A phenylalanine near the C-terminus of Mini-ribonuclease 3 from Veillonellaceae offers its broad ring to a binder, as part of a largely helical, hydrophobic site. Here a 63-residue minibinder is varied against that site. All structures and binding outcomes are computational estimates, and none has been measured.

Target sequence: MEFKRVLFLKKQMAQKLGRGSPELGEQDIFAMDALTLAYIGDVCWSFFVRKALIDTGIYNVQILNSLASEMVSARQQSRILFEIKELLSDRELKVCKRARNTHSTVPKSATVEEYRESTAFEGLLGYLYLSRQKERLDFLMGRGLSYLAREFHDE

Starting binder: RRYDSWKEDFYALVYILLRRLAREGKLKRMSPEGREAFERFDSAFREYERTGDFEAFLAKLRR

This is the structural model for those sequences.
């Protein structure tokens, strides 16, 4: 075995060990429990929004929290999903459908329908994140922010 | 021609929401630093609305 090949294999192995666990395949992630997908998808959306807010140069935490709450609510997530639904693949739509049908405690500030749709949105984002579809994930989240800008302009 | 077209829309969204906080009287709870940040954003965005120059807007915001 050539030295360069051994070095390449060692780098590849170190990268996998650095992750701490075996990489899940797309089919495994697709079949994952819908609330688990939404669990991480909630973080994906919140991080995307909050990072974008920090990038604007706003460092006051009270303002940051007020702005973020307007963007991350179940109501807004539901509206975003409705807007982007036409962009989704059949596989992505199936993830949304499973998440929408999952039983969970409904938040005080949302209707049952808004909560189900928000869980579907978060499930979609979690699926894309865990299956390493970063460009697709960023595209859909960016379209979500553009949609919100249009909706708030009209109100 | 912007690679991340949503970013320009996002600054508009932030501005709309900041103005709403002001109209609803919620900026009164703001620290002096927060009020200065709001005023800088407001001034820069109003000029951007007149000029259409997004890069100049970003430069003013980072001042």
């Amino acid at each position: 075995m050539e030295f360069k090949r051994v070095l390449f294999l060692k780098k590849q192995m170190a990268q996998k060990l650095g992750r701490g666990s075996p990489e899940l395949g797309e089919q495994d992630i697709f079949a994952m429990d819908a609330l688990t997908l939404a669990y991480i998808g909630d973080v994906c959306w919140s991080f995307f929004v909050r990072k974008a807010l920090i990038d604007t140069g706003i460092y006051n935490v009270q303002i940051l929290n007020s702005l973020a709450s307007e963007m991350v609510s179940a109501r807004q997530q539901s509206r975003i999903l409705f807007e982007i639904k036409e962009l989704l693949s059949d596989r992505e739509l199936k993830v949304c459908k499973r998440a929408r049908n999952t039983h969970s405690t409904v938040p005080k500030s949302a209707t049952v329908e808004e909560y189900r749709e928000s869980t579907a949105f978060e499930g979609l984002l979690g699926y894309l994140y865990l299956s390493r579809q970063k460009e697709r994930l960023d595209f859909l989240m960016g379209r979500g922010l553009s949609y919100l800008a249009r909706e708030f302009h009209d109100e | 021609r912007r690679y991340d077209s949503w970013k320009e829309d996002f600054y508009a969204l932030v501005y709309i929401l900041l103005r709403r906080l002001a109209r609803e009287g919620k900026l009164k709870r703001m620290s002096p630093e927060g009020r200065e940040a709001f005023e800088r954003f407001d001034s820069a965005f109003r000029e951007y609305e007149r000029t259409g120059d997004f890069e100049a807007f970003l430069a003013k915001l980072r001042r």

The binder's first helix supplies most of the starting interface. Its Leu13, Ile16, Leu17 and Arg20 gather around that phenylalanine, target Phe152, while its Trp6 and Phe10 lie against target Ala52 and Leu145. Binder Asp9, Tyr11 and Arg20 make polar contacts with target Ser146, Asp55 and Glu70, respectively. Each trial mutates the best binder so far, called the current lead.

## Trial 1: Positions 11, 29 and 40

The predicted affinity of the Tyr11→Ile, Arg29→Leu, Arg40→Asn variant comes out far behind that of the starting design. No reliable complex emerges. Both arginines only graze the target, whereas binder Tyr11 hydrogen-bonds to the backbone of target Asp55 and rests against Thr56. An isoleucine side chain cannot form that bond, which makes it the likeliest, though unproven, cause.

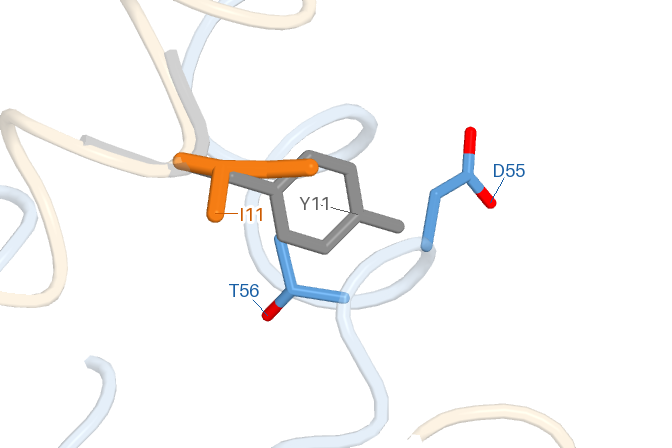
Tyr11→Ile beside target Asp55 and Thr56, with the old side chain gray, the new one orange and target residues blue. Each close-up shows one of several predicted models, with close polar atoms joined by dashes; the discussion ignores those that don't recur across predictions.

## Trial 2: Positions 16, 18 and 20

Judged against the current lead, Ile16→Phe, Leu18→Arg and Arg20→Met confer greatly diminished predicted binding. The variant cannot be placed with confidence. Methionine cannot keep the salt bridge to target Glu70, arginine brings a charge to nonpolar target Ile58 and Leu67, and phenylalanine adds bulk beside target Phe152. Any of these could contribute.

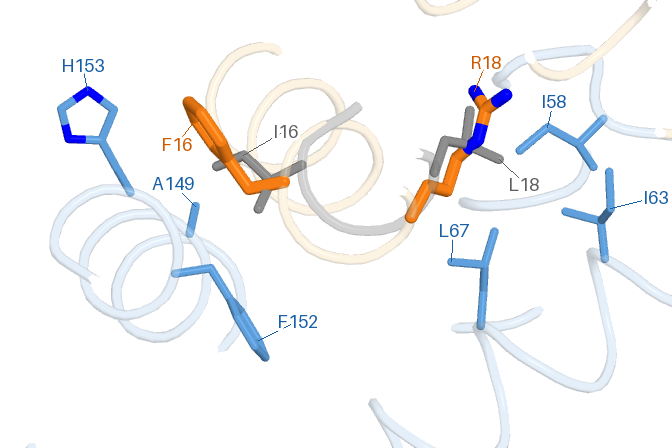
Ile16→Phe and Leu18→Arg with target Ile58, Leu67, Phe152 and His153.

## Trial 3: Position 16

The computed effect of Ile16→Asn on binding is detrimental. Isoleucine touches target Phe152 and His153, while asparagine keeps only Phe152. Elsewhere, binder Asp9 loses its hydrogen bond to target Ser146, although binder Phe41 gains contact with target Ile58. A short polar side chain probably offers the Phe152 ring less nonpolar surface.

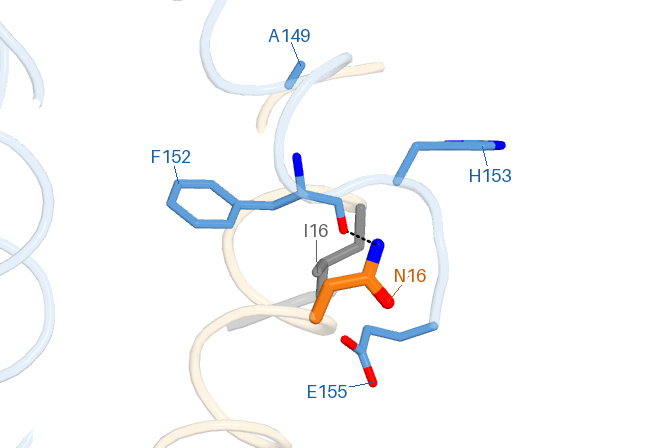
Ile16→Asn near target Ala149, Phe152, His153 and Glu155.

## Trial 4: Position 10

With the current lead as the baseline, Phe10→Met lowers predicted affinity. Methionine still meets target Ala52, Leu53, Met71 and Leu145 but misses Thr56, and binder Trp6 loses contact with target Ala52. A rigid ring may fill this hydrophobic patch and support its neighbor better than a flexible chain does.

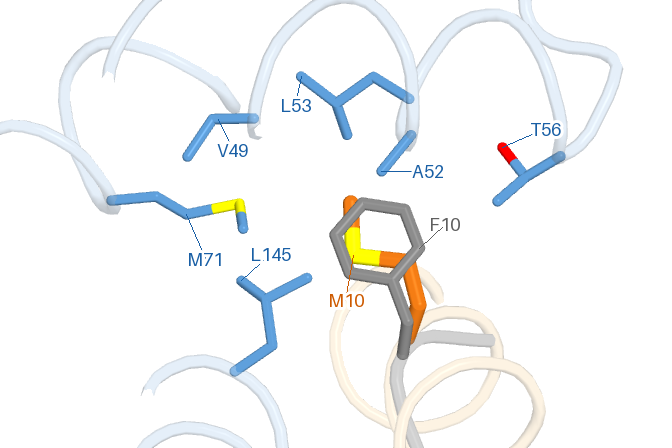
Phe10→Met among target Ala52, Leu53, Thr56, Met71 and Leu145.

## Trial 5: Position 44

The modelled affinity of the Ala44→Arg variant, set against the current lead, comes out ahead. Neither residue at this second-helix position makes a lasting target contact. Nearby, binder Phe41 settles against target Thr56 and Ile58, while binder Phe10 lets go of Thr56. The benefit may be indirect, but the contacts do not establish its cause. Arg44 is carried forward.

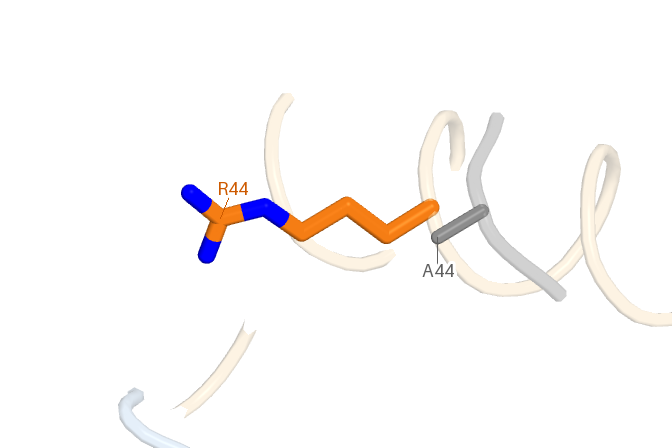
Ala44→Arg, with no target residue close enough to be drawn.

## Trial 6: Positions 34, 37 and 41

Gly34→Ala, Ala37→Gln and Phe41→Tyr confer essentially no change in predicted binding relative to the current lead. All lie in the second helix. Ala34 meets target Ile63, and Gln37 hydrogen-bonds to the backbone of target Gly57, Tyr59 and Asn60, but Tyr41 only brushes target Thr56 and Ile58. Gains and losses may cancel, and new hydrogen bonds must also repay the cost of displacing water. The mutations are not kept.

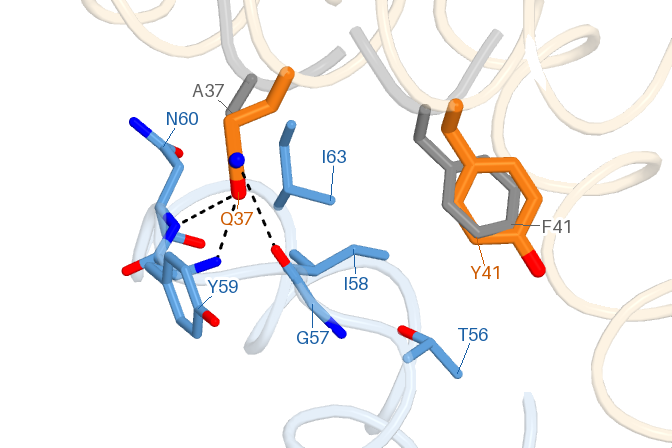
Ala37→Gln and Phe41→Tyr along target Thr56 through Asn60.

## Trial 7: Positions 16, 33 and 34

The predicted effect of Ile16→Met, Glu33→Thr and Gly34→Tyr on binding is detrimental. Met16 preserves the contacts with target Phe152 and His153, Thr33 gives up a faint one with target Asn60, and Tyr34 lies against target Asn60 and Ile63. However, binder Phe41 leaves target Thr56 and Ile58, and binder Arg20 loses a salt bridge to target Glu155. The bulky tyrosine may displace the second helix, though its effect is not isolated.

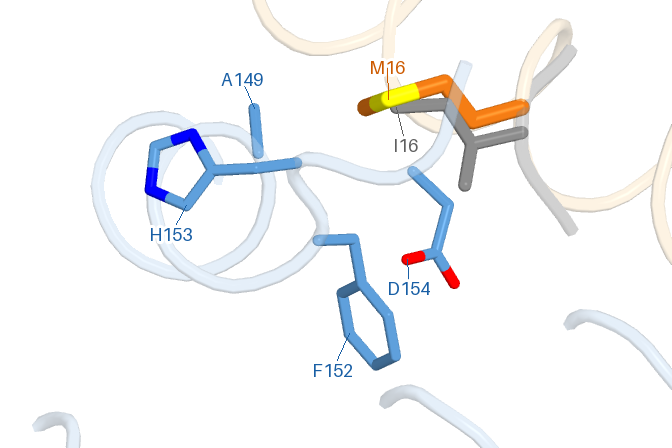
Ile16→Met beside target Ala149, Phe152, His153 and Asp154.

## Trial 8: Positions 9, 14 and 61

Compared with the current lead, Asp9→Ser, Val14→Asn and Leu61→Val sharply lower predicted affinity. The binding mode becomes uncertain. Serine may be too short to keep aspartate's hydrogen bond to target Ser146, and valine trims a third-helix side chain that meets target Thr56. Asn14 puts a polar group near target Leu53, Leu67 and Met71, whose side chains are poor partners for it.

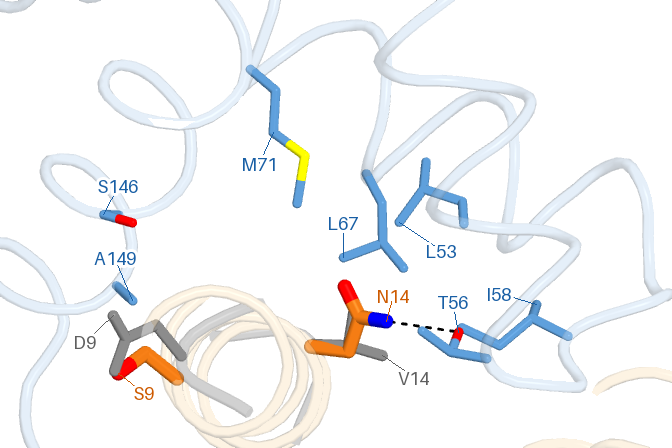
Val14→Asn and Asp9→Ser with target Leu53, Leu67, Met71 and Ser146.

## Trial 9: Positions 13, 18, 29 and 30

The computed affinity of the Leu13→Ile, Leu18→Gly, Arg29→Leu, Met30→Ile variant falls far behind that of the current lead. No dependable arrangement is found. In the lead, binder Leu13 nestles among target Met71, Leu148, Ala149 and Phe152, while binder Leu18 and Met30 cover target Leu67 and Ile63. Altered branching may spoil this fit, and glycine both removes a side chain and tends to destabilize helices.

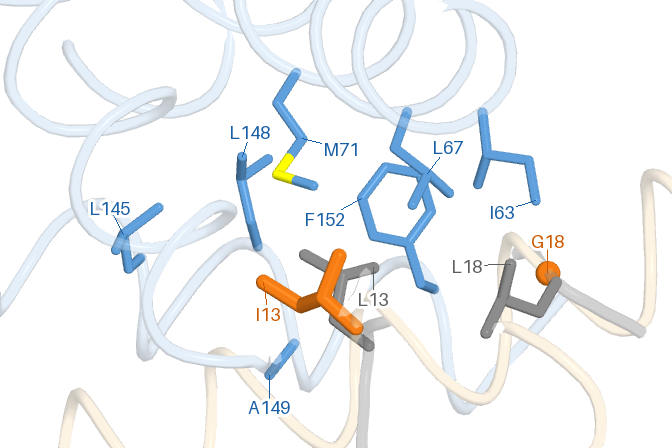
Leu13→Ile and Leu18→Gly with target Leu67, Met71, Leu148 and Phe152.

## Trial 10: Positions 10, 18, 21 and 34

Judged against the current lead, Phe10→Asp, Leu18→Val, Leu21→Arg and Gly34→Ile confer much weaker modelled binding. The new contacts cannot be trusted, but the old ones suggest a cause: aspartate would bury a charge against target Ala52, Met71 and Leu145. Shortening binder Leu18 and enlarging the residues facing target Ser66 and Ile63 may add to the cost.

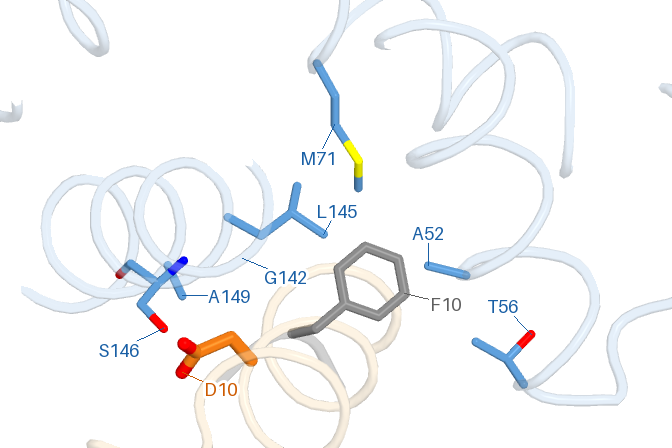
Phe10→Asp, laid onto the earlier design's pose, near target Ala52, Met71 and Leu145.

## Trial 11: Positions 9, 18, 29 and 33

The expected effect of Asp9→Ala, Leu18→Glu, Arg29→Ile and Glu33→Met on binding is strongly detrimental. The binder finds no convincing position. Its Arg29 and Glu33 hardly reach the target, so suspicion falls on the other changes: alanine cannot replace the hydrogen bond to target Ser146, and glutamate sets a charge against target Leu67.

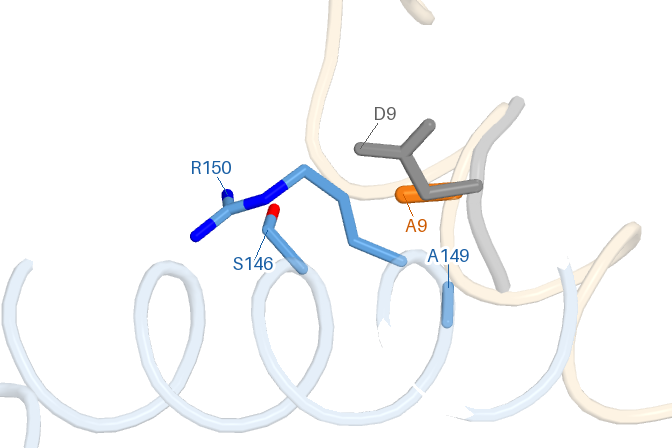
Asp9→Ala near target Ser146, Ala149 and Arg150.

## Trial 12: Positions 10, 11, 29 and 61

With the current lead as the baseline, Phe10→His, Tyr11→Leu, Arg29→Ile and Leu61→Tyr greatly reduce predicted affinity. The complex is poorly defined. Histidine makes the ring facing target Leu145 more polar, leucine lacks the hydroxyl that can bond to target Asp55, and tyrosine adds bulk beside target Thr56. Their separate costs are unknown.

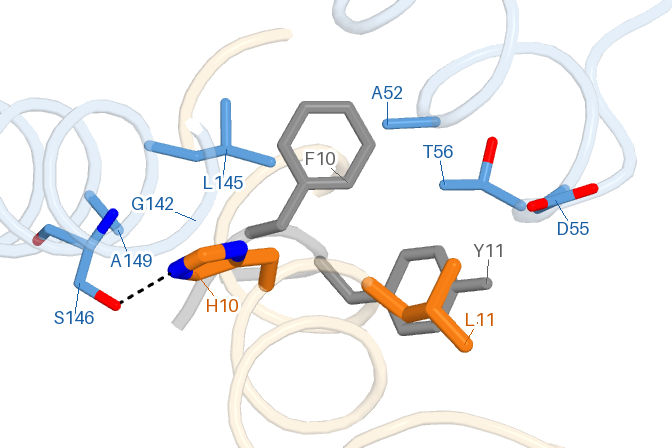
Phe10→His and Tyr11→Leu with target Ala52, Asp55, Thr56 and Leu145.

## Trial 13: Positions 11, 14, 16 and 41

The Tyr11→Lys, Val14→Leu, Ile16→Met, Phe41→Tyr variant comes out far behind the current lead in predicted affinity. Its placement is unresolved. Met16 and Tyr41 each appear in earlier variants that keep a defined interface, which points tentatively to the other two. Lys11 removes the ring lying on target Thr56, and Leu14 may crowd target Leu53, Ile58 and Leu67, which valine only skims.

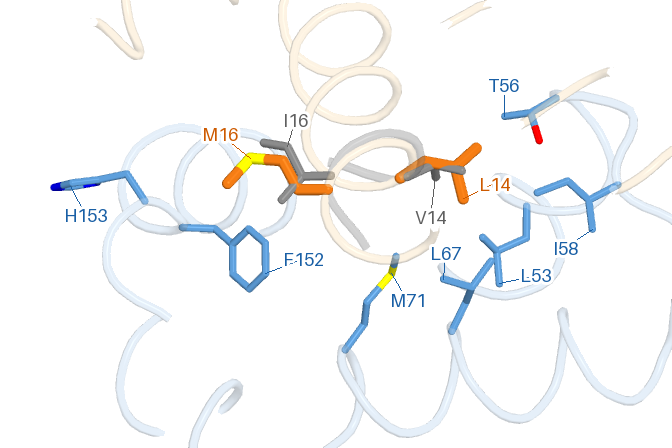
Val14→Leu and Ile16→Met with target Leu53, Ile58, Leu67 and Phe152.

## Trial 14: Positions 16, 31 and 34

Judged against the current lead, Ile16→Arg, Ser31→Gly and Gly34→Ala confer greatly improved predicted binding. Arg16 trades isoleucine's packing for a hydrogen bond to the backbone of target Phe152. Its long, positive side chain plausibly suits the carbonyls exposed at the end of that target helix. In the binder's loop, Gly31 gives up a backbone hydrogen bond to target Gln62. Binder Ala34 meets target Ile63, and binder Leu18 gains target Ile58 and Ile63.

Ala34 also occurs in the neutral trial 6, so Arg16 or Gly31 may matter more, but neither is tested alone. All three are carried forward.

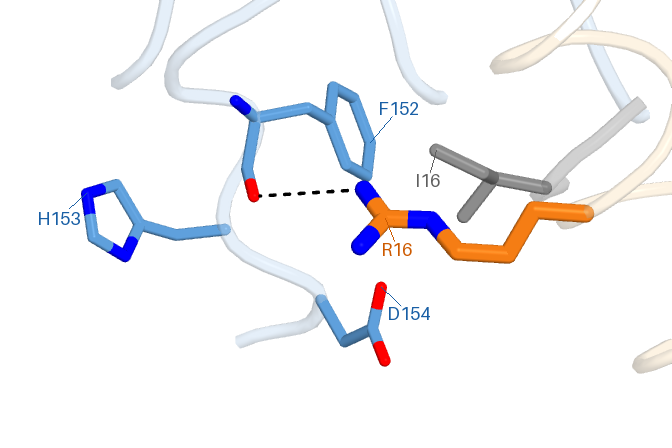
Ile16→Arg beside target Phe152, His153 and Asp154.

## Trial 15: Position 1

The computed effect of Arg1→Asn on binding is neutral. Neither residue steadily engages the target from the binder's N-terminus, which probably explains the indifference. The current lead keeps Arg1.

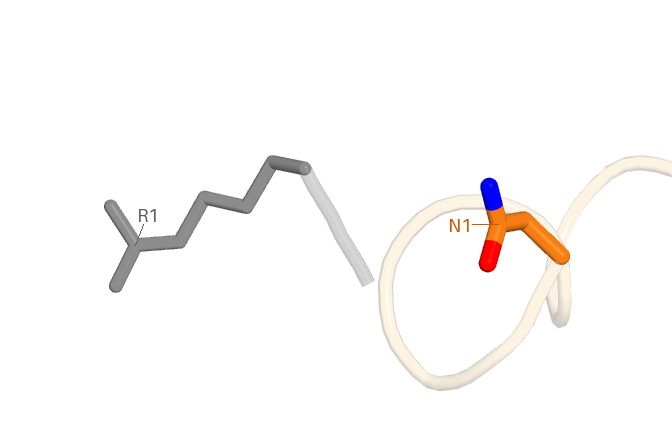
Arg1→Asn, with the old binder laid onto the new pose and no target residue near enough to draw.

## Trial 16: Positions 10, 21, 41 and 62

Relative to the current lead, Phe10→Asp, Leu21→Arg, Phe41→Arg and Arg62→Lys steeply lower predicted affinity. No credible bound structure results. Two binder rings become charged groups, one facing the patch around target Leu145 and the other target Ile58, a likely mismatch. Asp10 and Arg21 occur together here as in trial 10, so their effects remain entangled.

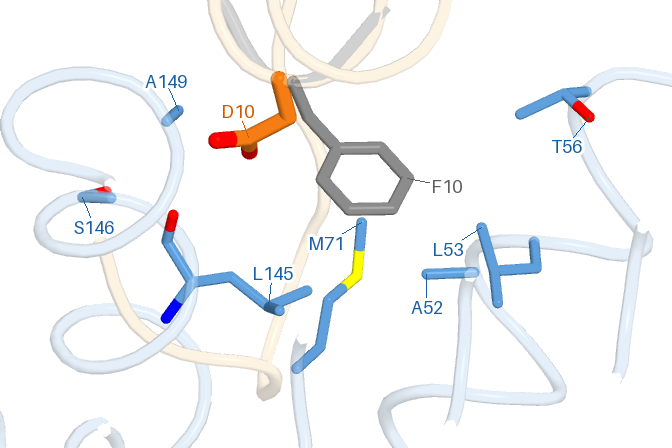
Phe10→Asp, overlaid on the earlier design's pose, among target Ala52, Leu53, Met71 and Leu145.

## Trial 17: Positions 5, 8, 15 and 33

The predicted affinity of the Ser5→Ala, Glu8→Pro, Tyr15→Trp, Glu33→Asp variant, set against the current lead, comes out ahead. Only position 33 touches the target consistently: glutamate grazes target Asn60, whereas the shorter aspartate sits against it and forms a hydrogen bond. Binder Trp6 exchanges target Ser146 for Ala52, and binder Asp9 and Leu17 regain packing with target Ser146 and Glu70. The new bond is a plausible cause, although the other mutations may act through the binder's fold. All four are kept.

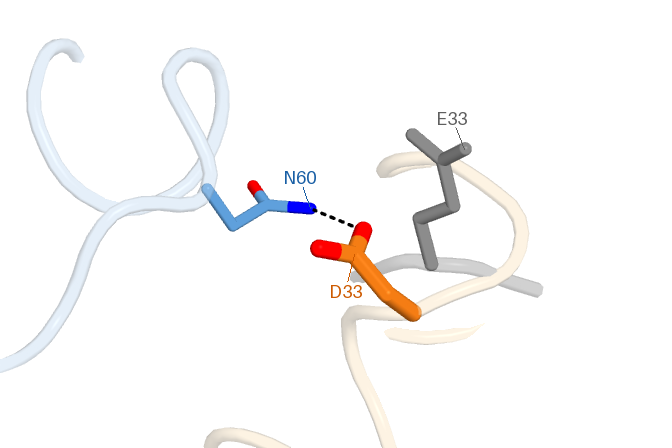
Glu33→Asp beside target Asn60.

## The resulting design

The best design is that of trial 17, which combines Ser5→Ala, Glu8→Pro, Tyr15→Trp, Ile16→Arg, Ser31→Gly, Glu33→Asp, Gly34→Ala and Ala44→Arg. It is predicted to bind far better than the start, with a confidently modelled interface.

Final binder: RRYDAWKPDFYALVWRLLRRLAREGKLKRMGPDAREAFERFDSRFREYERTGDFEAFLAKLRR

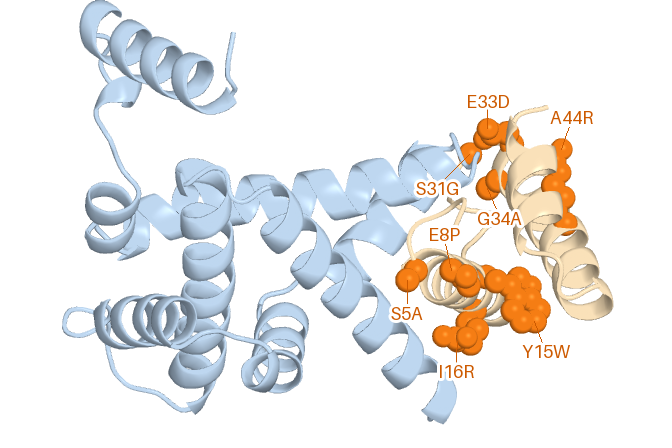
The final complex, with the target pale blue, the binder pale orange and side chains that differ from the start as orange spheres.

## What the target wants

The predictions favor a hydrophobic stripe along the binder's first helix. Aromatic Trp6 and Phe10 cover target Ala52 and Leu145, and even methionine is a poorer choice at position 10. Binder Leu13 and Leu17 meet target Phe152, while binder Leu18, Leu27, Met30, Ala34 and Phe41 cover the region around target Ile58 and Ile63.

Around this stripe, the favored design places polar groups with suitable reach: binder Asp9 to target Ser146, Tyr11 to the target Asp55 backbone, Arg20 to target Glu70, and Asp33 to target Asn60. In the final model, binder Arg16 lies against target Phe152 and hydrogen-bonds to the backbone of target Ala149.

The predictions disfavor asparagine at binder position 16. Less certainly, because the evidence comes from combined mutations, they also disfavor charges at positions 10 and 18, shrinking Leu18, and replacing Asp9, Tyr11 or Val14.